Designing a nanobody against a CPXCG motif protein

Our target is a cysteine-rich protein with a CPXCG motif, from the Alteromonas/Salinimonas group, and the sequence may be just one domain of it. Its binding site combines strands with loops, including a glycine-containing loop that leads into a hydrophobic strand.

Here is the target: MNANEQHEYMCPHCNHINEIEHDCIRNMYKEQYTKCSECGANLEIVPADGIGDQINLVVSVAAPDNAIS

And here is the starting nanobody: QVQLVESGGGSVQAGGSLRLSCAASGQSLSNFVAGWFRQAPGKEREGVAALNPVLRRTYYADSVKGRFTVSLDNAKNTVYLQMNSLKPEDTALYYCAAVDPRTATNANEGLVDYWGQGTQVTVSA

Modelled complex:
Amino acid sequence: MNANEQHEYMCPHCNHINEIEHDCIRNMYKEQYTKCSECGANLEIVPADGIGDQINLVVSVAAPDNAIS
Amino acid sequence: QVQLVESGGGSVQAGGSLRLSCAASGQSLSNFVAGWFRQAPGKEREGVAALNPVLRRTYYADSVKGRFTVSLDNAKNTVYLQMNSLKPEDTALYYCAAVDPRTATNANEGLVDYWGQGTQVTVSA
């Protein structure tokens, strides 16, 4: 039902609010990579459990050797 | 550096209400996911409610939805937990928590940056 749901997260480098579609979250507890839409930093996102069974996006700046073009 | 101090705990009869306060010093809570966890005797600490003011999102455990409300007073740098329709199973030590919104969008115990010391809530039948 909520396949079009957007999940927001803050870039840890520049504080810009980014979005990821629910359908792009592939596996709980597995890292995936994207770029900040504002500053271009490579980001690691790990979807995890949160309060209320609401997804918790754990975000960090990715190491340089995990760059995504 | 952030210090969190809880208050407002106590004893109340079932069906009653309490408001917990968590006053922060050092940094503004408007820059954190502020939340409440609780631990009943013999149980693991569980998430109760959280407010992410950056994303303007609130989160509640299913067991407290409709009864508890989390809110933030920026002027007092204080997060509140309004607890209504209290039940004996709400009896627990309640902890205030702050999470960096740059690292997480919600809260869970493993990612909390700052904890308070806890305040006891006891609900008698």

Residues are numbered sequentially along each chain, without an antibody scheme. Every structure and every verdict on binding is computed rather than measured.

At the outset, the binder's CDR3 pairs backbone to backbone with target L57 and V59, and reaches the loop from D49 to Q54. Its CDR2 rests against target E8, M10, I17, I51 and Q54. Each mutant is made from, and compared with, the best design so far, which we call the reference.

Mutant 1. With R to I at position 102 and N to Y at position 106, the binder is predicted to bind far less strongly. In the reference, its R102 lies against target M10 and P12, while its N106 hydrogen-bonds into the target loop. The mutant has no reliable pose, and we cannot divide the blame from this pair alone.

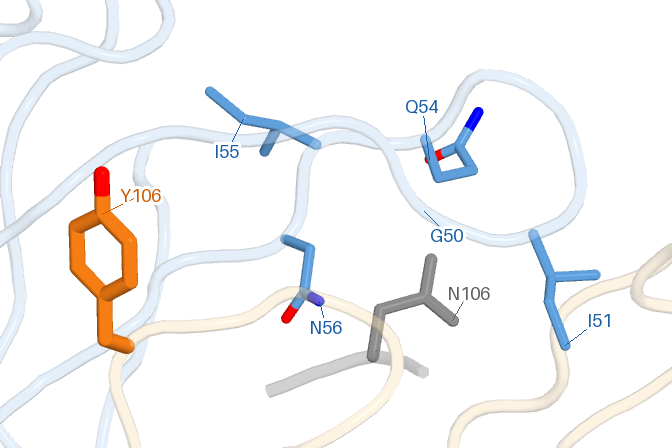
N to Y at position 106, overlaid on the reference pose near target G50, I51, Q54 and N56, with the old side chain gray, the new one orange and the target blue. Here and below, any dashes link polar atoms that lie close in one sampled model; the text goes by what most predictions agree on, which may be fewer bonds.

Mutant 2. R to L at position 102, on its own, severely compromises predicted affinity. No convincing pose remains. Arginine's contact with target M10 and P12 looks like simple packing, yet leucine cannot stand in, so perhaps its reach or its polar tip matters.

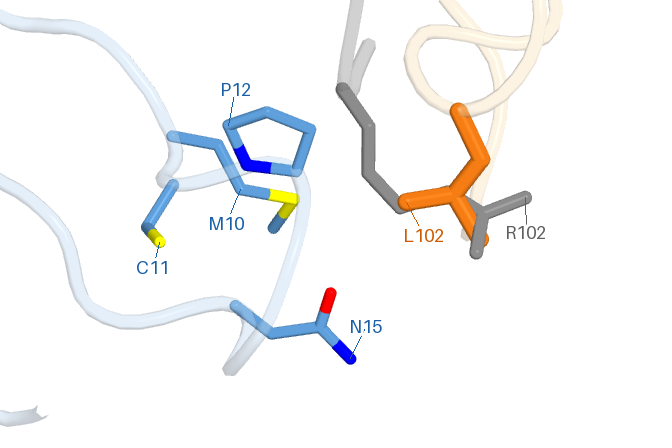
R to L at position 102, overlaid on the reference pose near target M10, P12 and N15.

Mutant 3. Put simply, V to I at position 54 leaves the binder sticking about as before in the model. Both side chains rest on target M10, and the extra carbon apparently adds little. We keep valine.

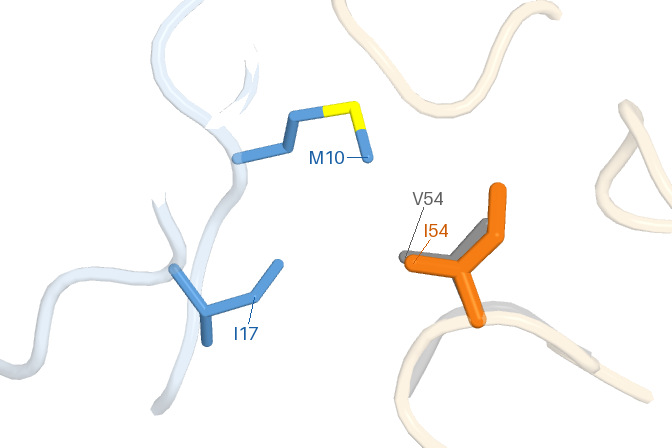
V to I at position 54, with target M10 and I17.

Mutant 4. For A to L at position 107, the predicted change in binding is an increase. Both residues make a backbone hydrogen bond with target I51 and pack against it. Leucine probably covers that hydrophobic side chain more fully, and this mutant becomes the reference.

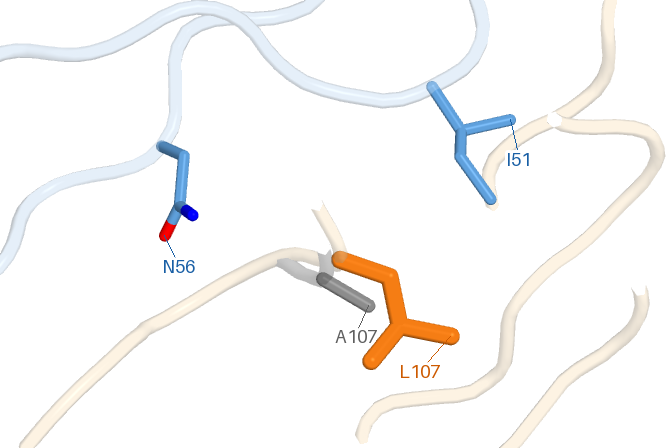
A to L at position 107, with target I51 and N56.

Mutant 5. Bearing V to L at position 54 and L to R at position 107, the binder is expected to bind much more weakly. The old residues touch target M10 and I51 respectively, but the mutant cannot be placed with confidence. A charge beside I51 is a plausible problem, though neither replacement is tested alone.

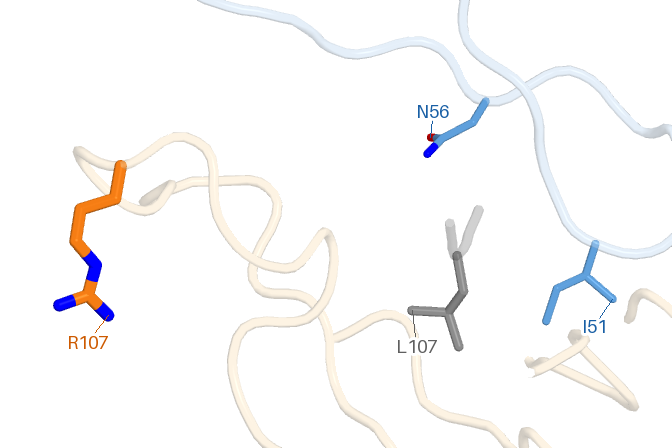
L to R at position 107, overlaid on the reference pose near target I51 and N56.

Mutant 6. L to Y at position 107 sharply cuts predicted affinity. Leucine's hold on target I51 gives way to an uncertain pose. Tyrosine's rigid ring may be too bulky where the backbones come so close.

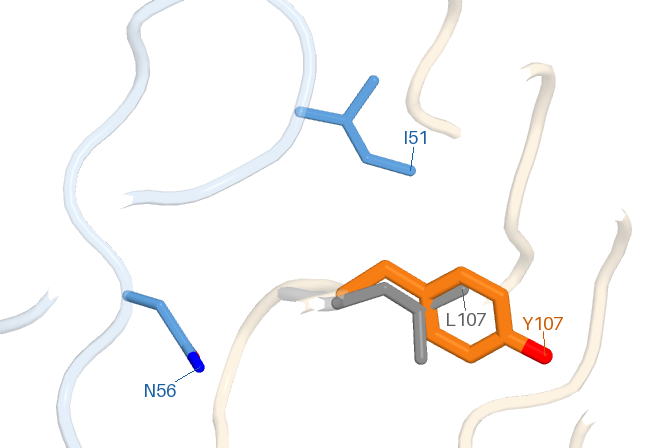
L to Y at position 107, with target I51 and N56.

Mutant 7. L to Y at position 111 makes the binder stick more tightly in the model. In the reference, leucine only grazes target A48, N56 and V58. Tyrosine settles against A48 and V58, and binder N108 gains a hydrogen bond to target Y29. The broad ring seems to span a patch that leucine underfills. This is our new reference.

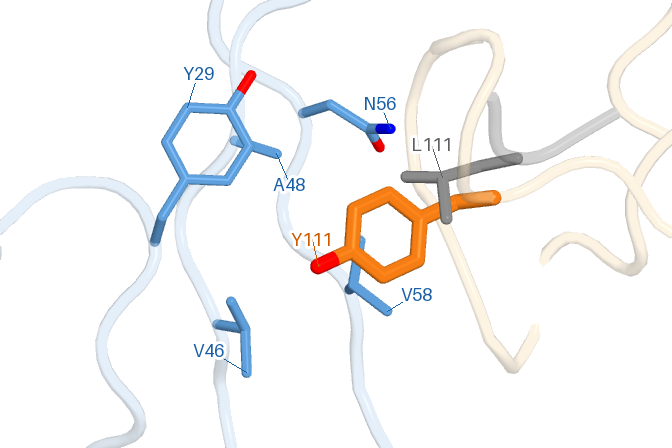
L to Y at position 111, with target Y29, V46, A48, N56 and V58.

Mutant 8. For L to Y at position 107, now alongside Y111, the computed result is a large decrease in binding. Again no dependable pose emerges, so the gain at 111 does not rescue a ring beside target I51.

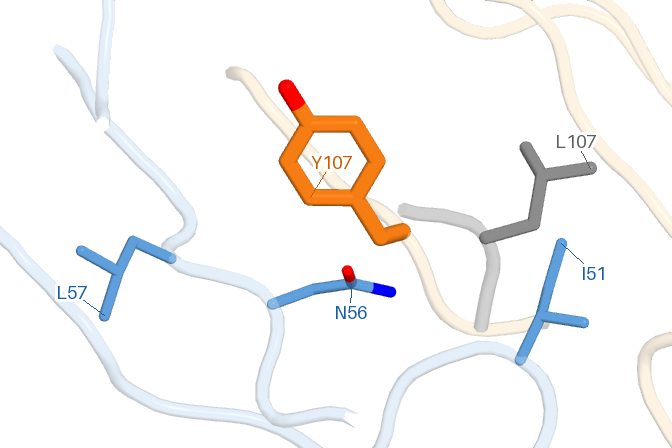
L to Y at position 107, with target I51, N56 and L57.

Mutant 9. Carrying L to E at position 55 and R to L at position 102, the binder is predicted to bind far less strongly, and its placement is uncertain. Binder L55 normally packs against target E8 and I17, where glutamate could meet a like charge. But L102 alone was already very damaging, so we learn little about position 55.

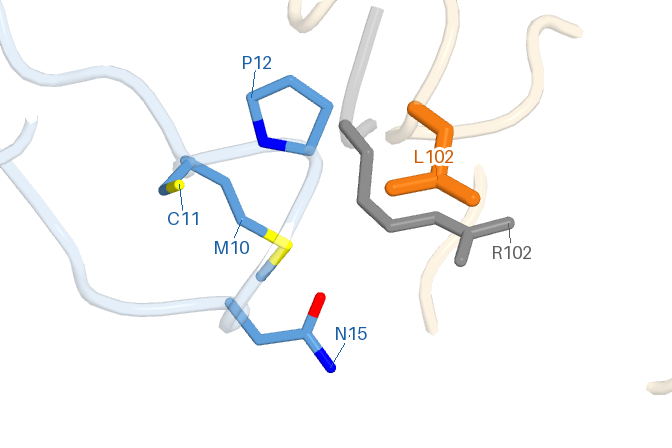
R to L at position 102, overlaid on the reference pose near target M10, P12 and N15.

Mutant 10. N to Y at position 106, this time alone, badly compromises predicted affinity. Asparagine nestles against target G50, I51 and N56, hydrogen-bonds to the backbone of I51 and Q54, and bonds through its own backbone to N56. Tyrosine yields no trustworthy pose, presumably because it cannot reproduce that compact polar fit.

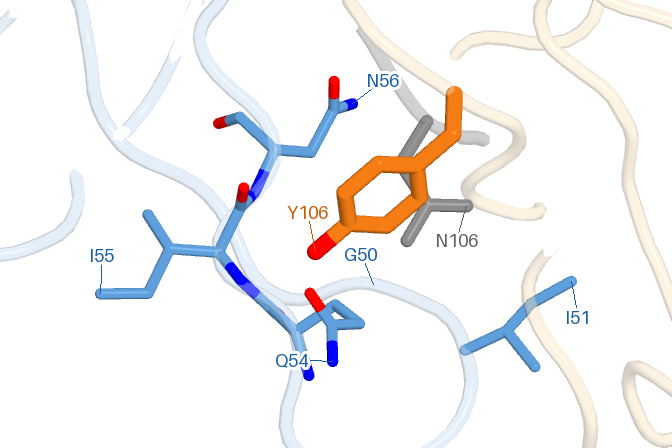
N to Y at position 106, with target G50, I51, Q54 and N56.

Mutant 11. N to S at position 106 leaves the modelled binder sticking much less tightly. Serine keeps the contacts with target N56 but loses those with G50, I51 and Q54. Binder L107 also lets go of I51, and a new hydrogen bond from binder T105 to N56 does not compensate. So being small and polar is not enough, and asparagine's amide appears to secure the loop.

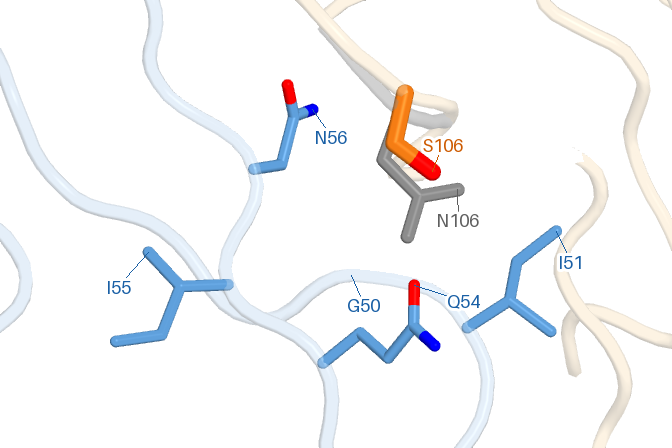
N to S at position 106, with target G50, I51, Q54 and N56.

Mutant 12. For L to A at position 107, predicted binding goes down. The backbone hydrogen bond and packing with target I51 both survive. This reversal of mutant 4 supports the idea that leucine's extra hydrophobic surface is useful.

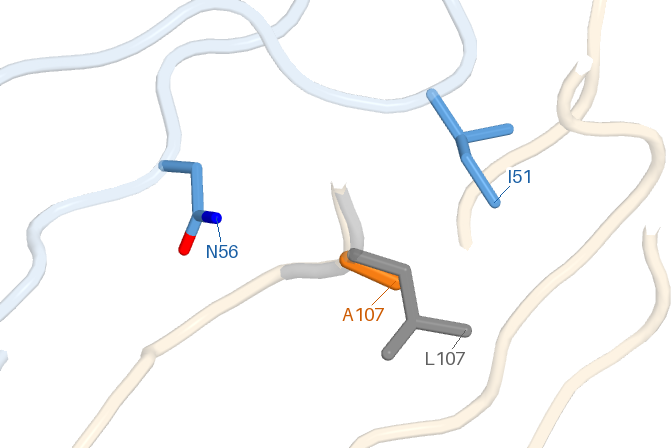
L to A at position 107, with target I51 and N56.

Mutant 13. With Y to M at position 59, the binder is expected to bind with about the same strength. Methionine packs against target I51 and Q54 as tyrosine does, and the backbone of binder T58 picks up a hydrogen bond to Q54. The ring seems dispensable, but with no clear gain, tyrosine stays.

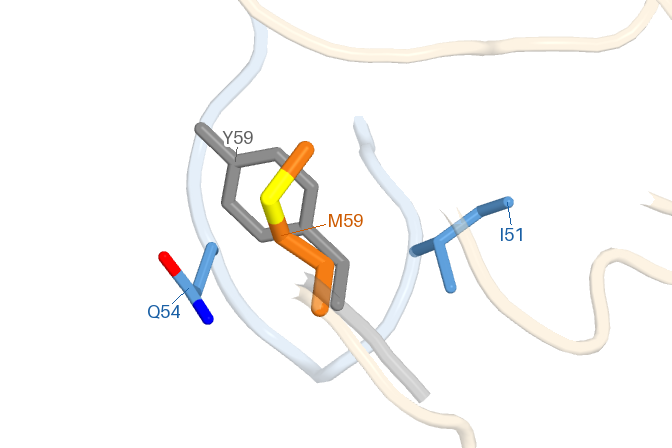
Y to M at position 59, with target I51 and Q54.

Mutant 14. Y to R at position 111 lowers predicted affinity. Arginine still touches target V58, but the packing on A48 goes, as does the bond from binder N108 to target Y29. A flexible, charged chain probably covers this nonpolar patch less well than a ring.

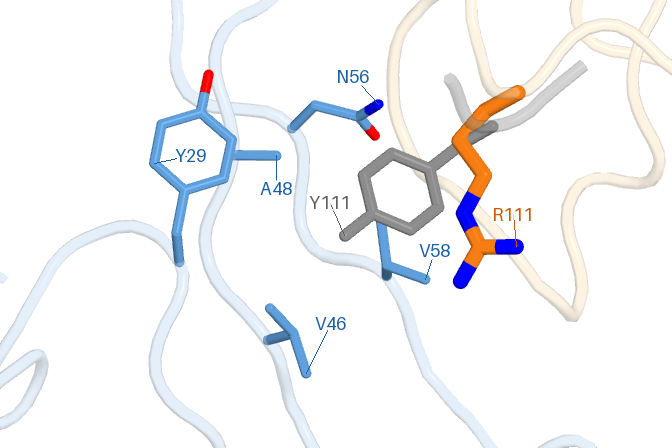
Y to R at position 111, with target Y29, A48 and V58.

Mutant 15. Together, N to H at position 52 and P to A at position 101 make the binder stick more tightly in the model. N52 has no steady target contact, whereas histidine packs against target M10. Position 101 only brushes M10 either way, and binder T105 gains packing on target L57. Histidine may add coverage and alanine may relax CDR3, but we cannot separate their effects. Both go into the new reference.

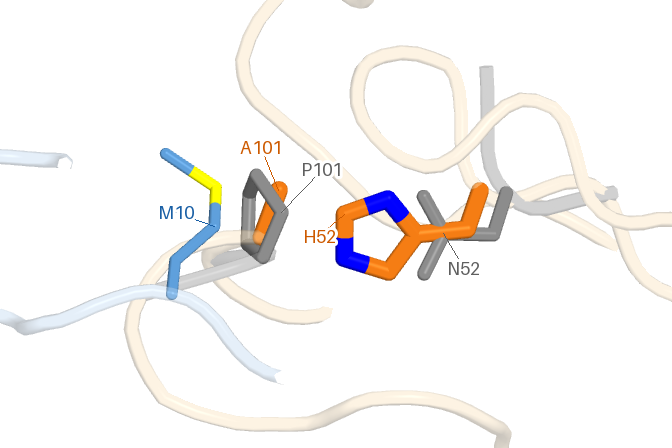
N to H at position 52 and P to A at position 101, with target M10.

Mutant 16. For A to V at position 104 with T to N at position 105, the prediction is a decrease in binding. Alanine skims target N56 and L57, while valine packs on V58. Asparagine keeps threonine's hydrogen bonds, adds one to the backbone of target E8, and trades packing on Y9 for N56. A contact the reference now makes, framework F37 against target I51, disappears. New contacts evidently need not mean a better fit, though either replacement could be responsible.

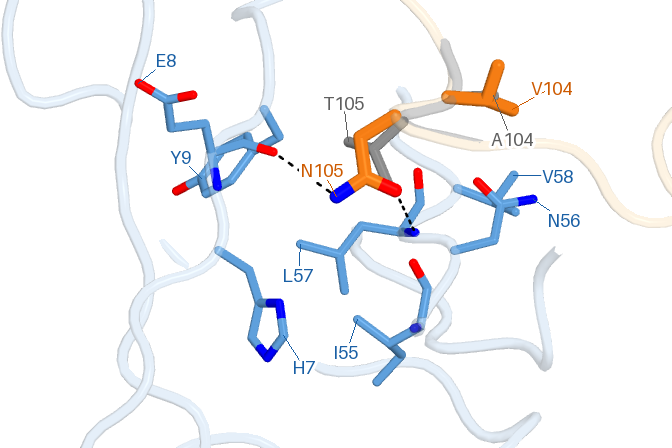
A to V at position 104 and T to N at position 105, with target E8, Y9, N56, L57 and V58.

Mutant 17. Bearing L to W at position 107, the binder is predicted to bind far less strongly. Where leucine sits against target I51, tryptophan gives no credible pose. As with tyrosine, a large ring probably does not fit.

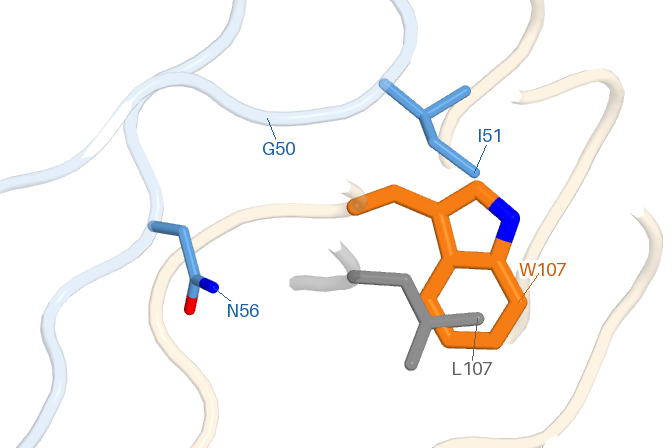
L to W at position 107, overlaid on the reference pose near target G50, I51 and N56.

Mutant 18. L to E at position 107 greatly reduces predicted affinity, again without a reliable pose. Glutamate is close to leucine in size, so the likely trouble is negative charge against target I51, in a loop that already carries D49 and D53.

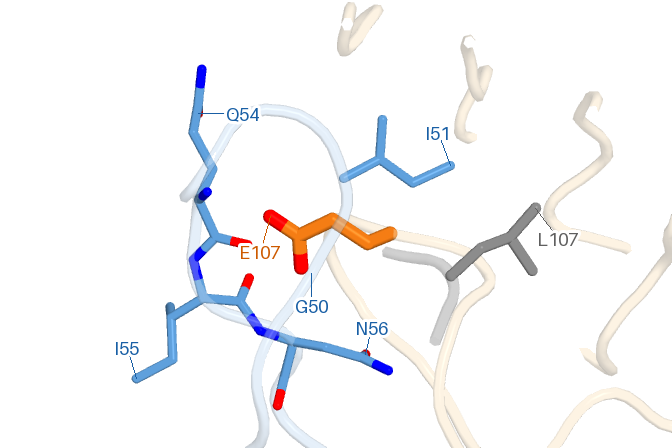
L to E at position 107, overlaid on the reference pose near target G50, I51, Q54 and N56.

Mutant 19. A to P at position 104 makes the binder stick much less tightly in the model. Proline, like alanine, only skims the target strand, but binder F37 loses target I51. These contacts hardly explain so large a drop. Proline may distort the backbone between binder T103 and T105, which both pair with that strand.

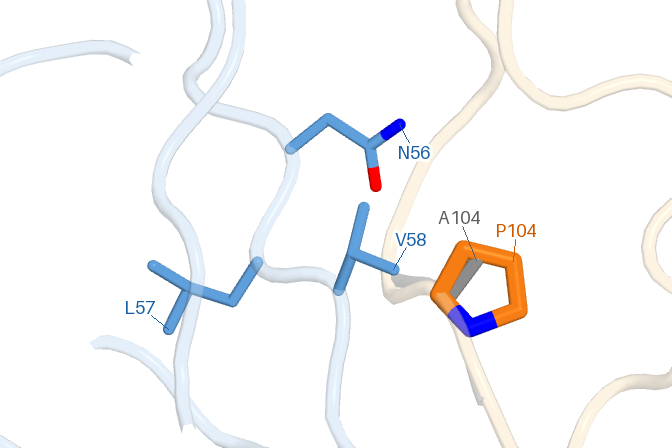
A to P at position 104, with target N56, L57 and V58.

The best design overall is mutant 15, predicted to bind far better than the start, with a confidently modelled interface. It carries N to H at position 52, P to A at position 101, A to L at position 107 and L to Y at position 111.

Here is its sequence: QVQLVESGGGSVQAGGSLRLSCAASGQSLSNFVAGWFRQAPGKEREGVAALHPVLRRTYYADSVKGRFTVSLDNAKNTVYLQMNSLKPEDTALYYCAAVDARTATNLNEGYVDYWGQGTQVTVSA

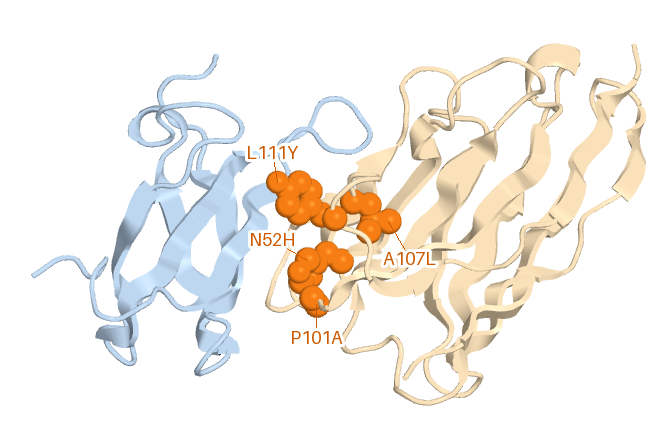
The final complex, with the target pale blue, the binder pale orange and side chains that differ from the start as orange spheres.

So what does this target want? The predictions favor a CDR3 that pairs with target L57 and V59 through binder T103 and T105, with alanine between them. They favor asparagine at 106 to hydrogen-bond into the target loop, a medium-sized aliphatic residue at 107 against target I51, and tyrosine at 111 over target A48 and V58. Around target M10, they favor keeping binder R102 and taking H52 and A101 as a pair. Position 54 tolerates valine or isoleucine, and position 59 tyrosine or methionine.

They argue against leucine at 102, proline at 104, serine or tyrosine at 106, large rings or negative charge at 107, and arginine at 111. Above all, they favor preserving the hydrogen bonds to the target's backbone, then matching each neighboring hydrophobic patch with a side chain of suitable size.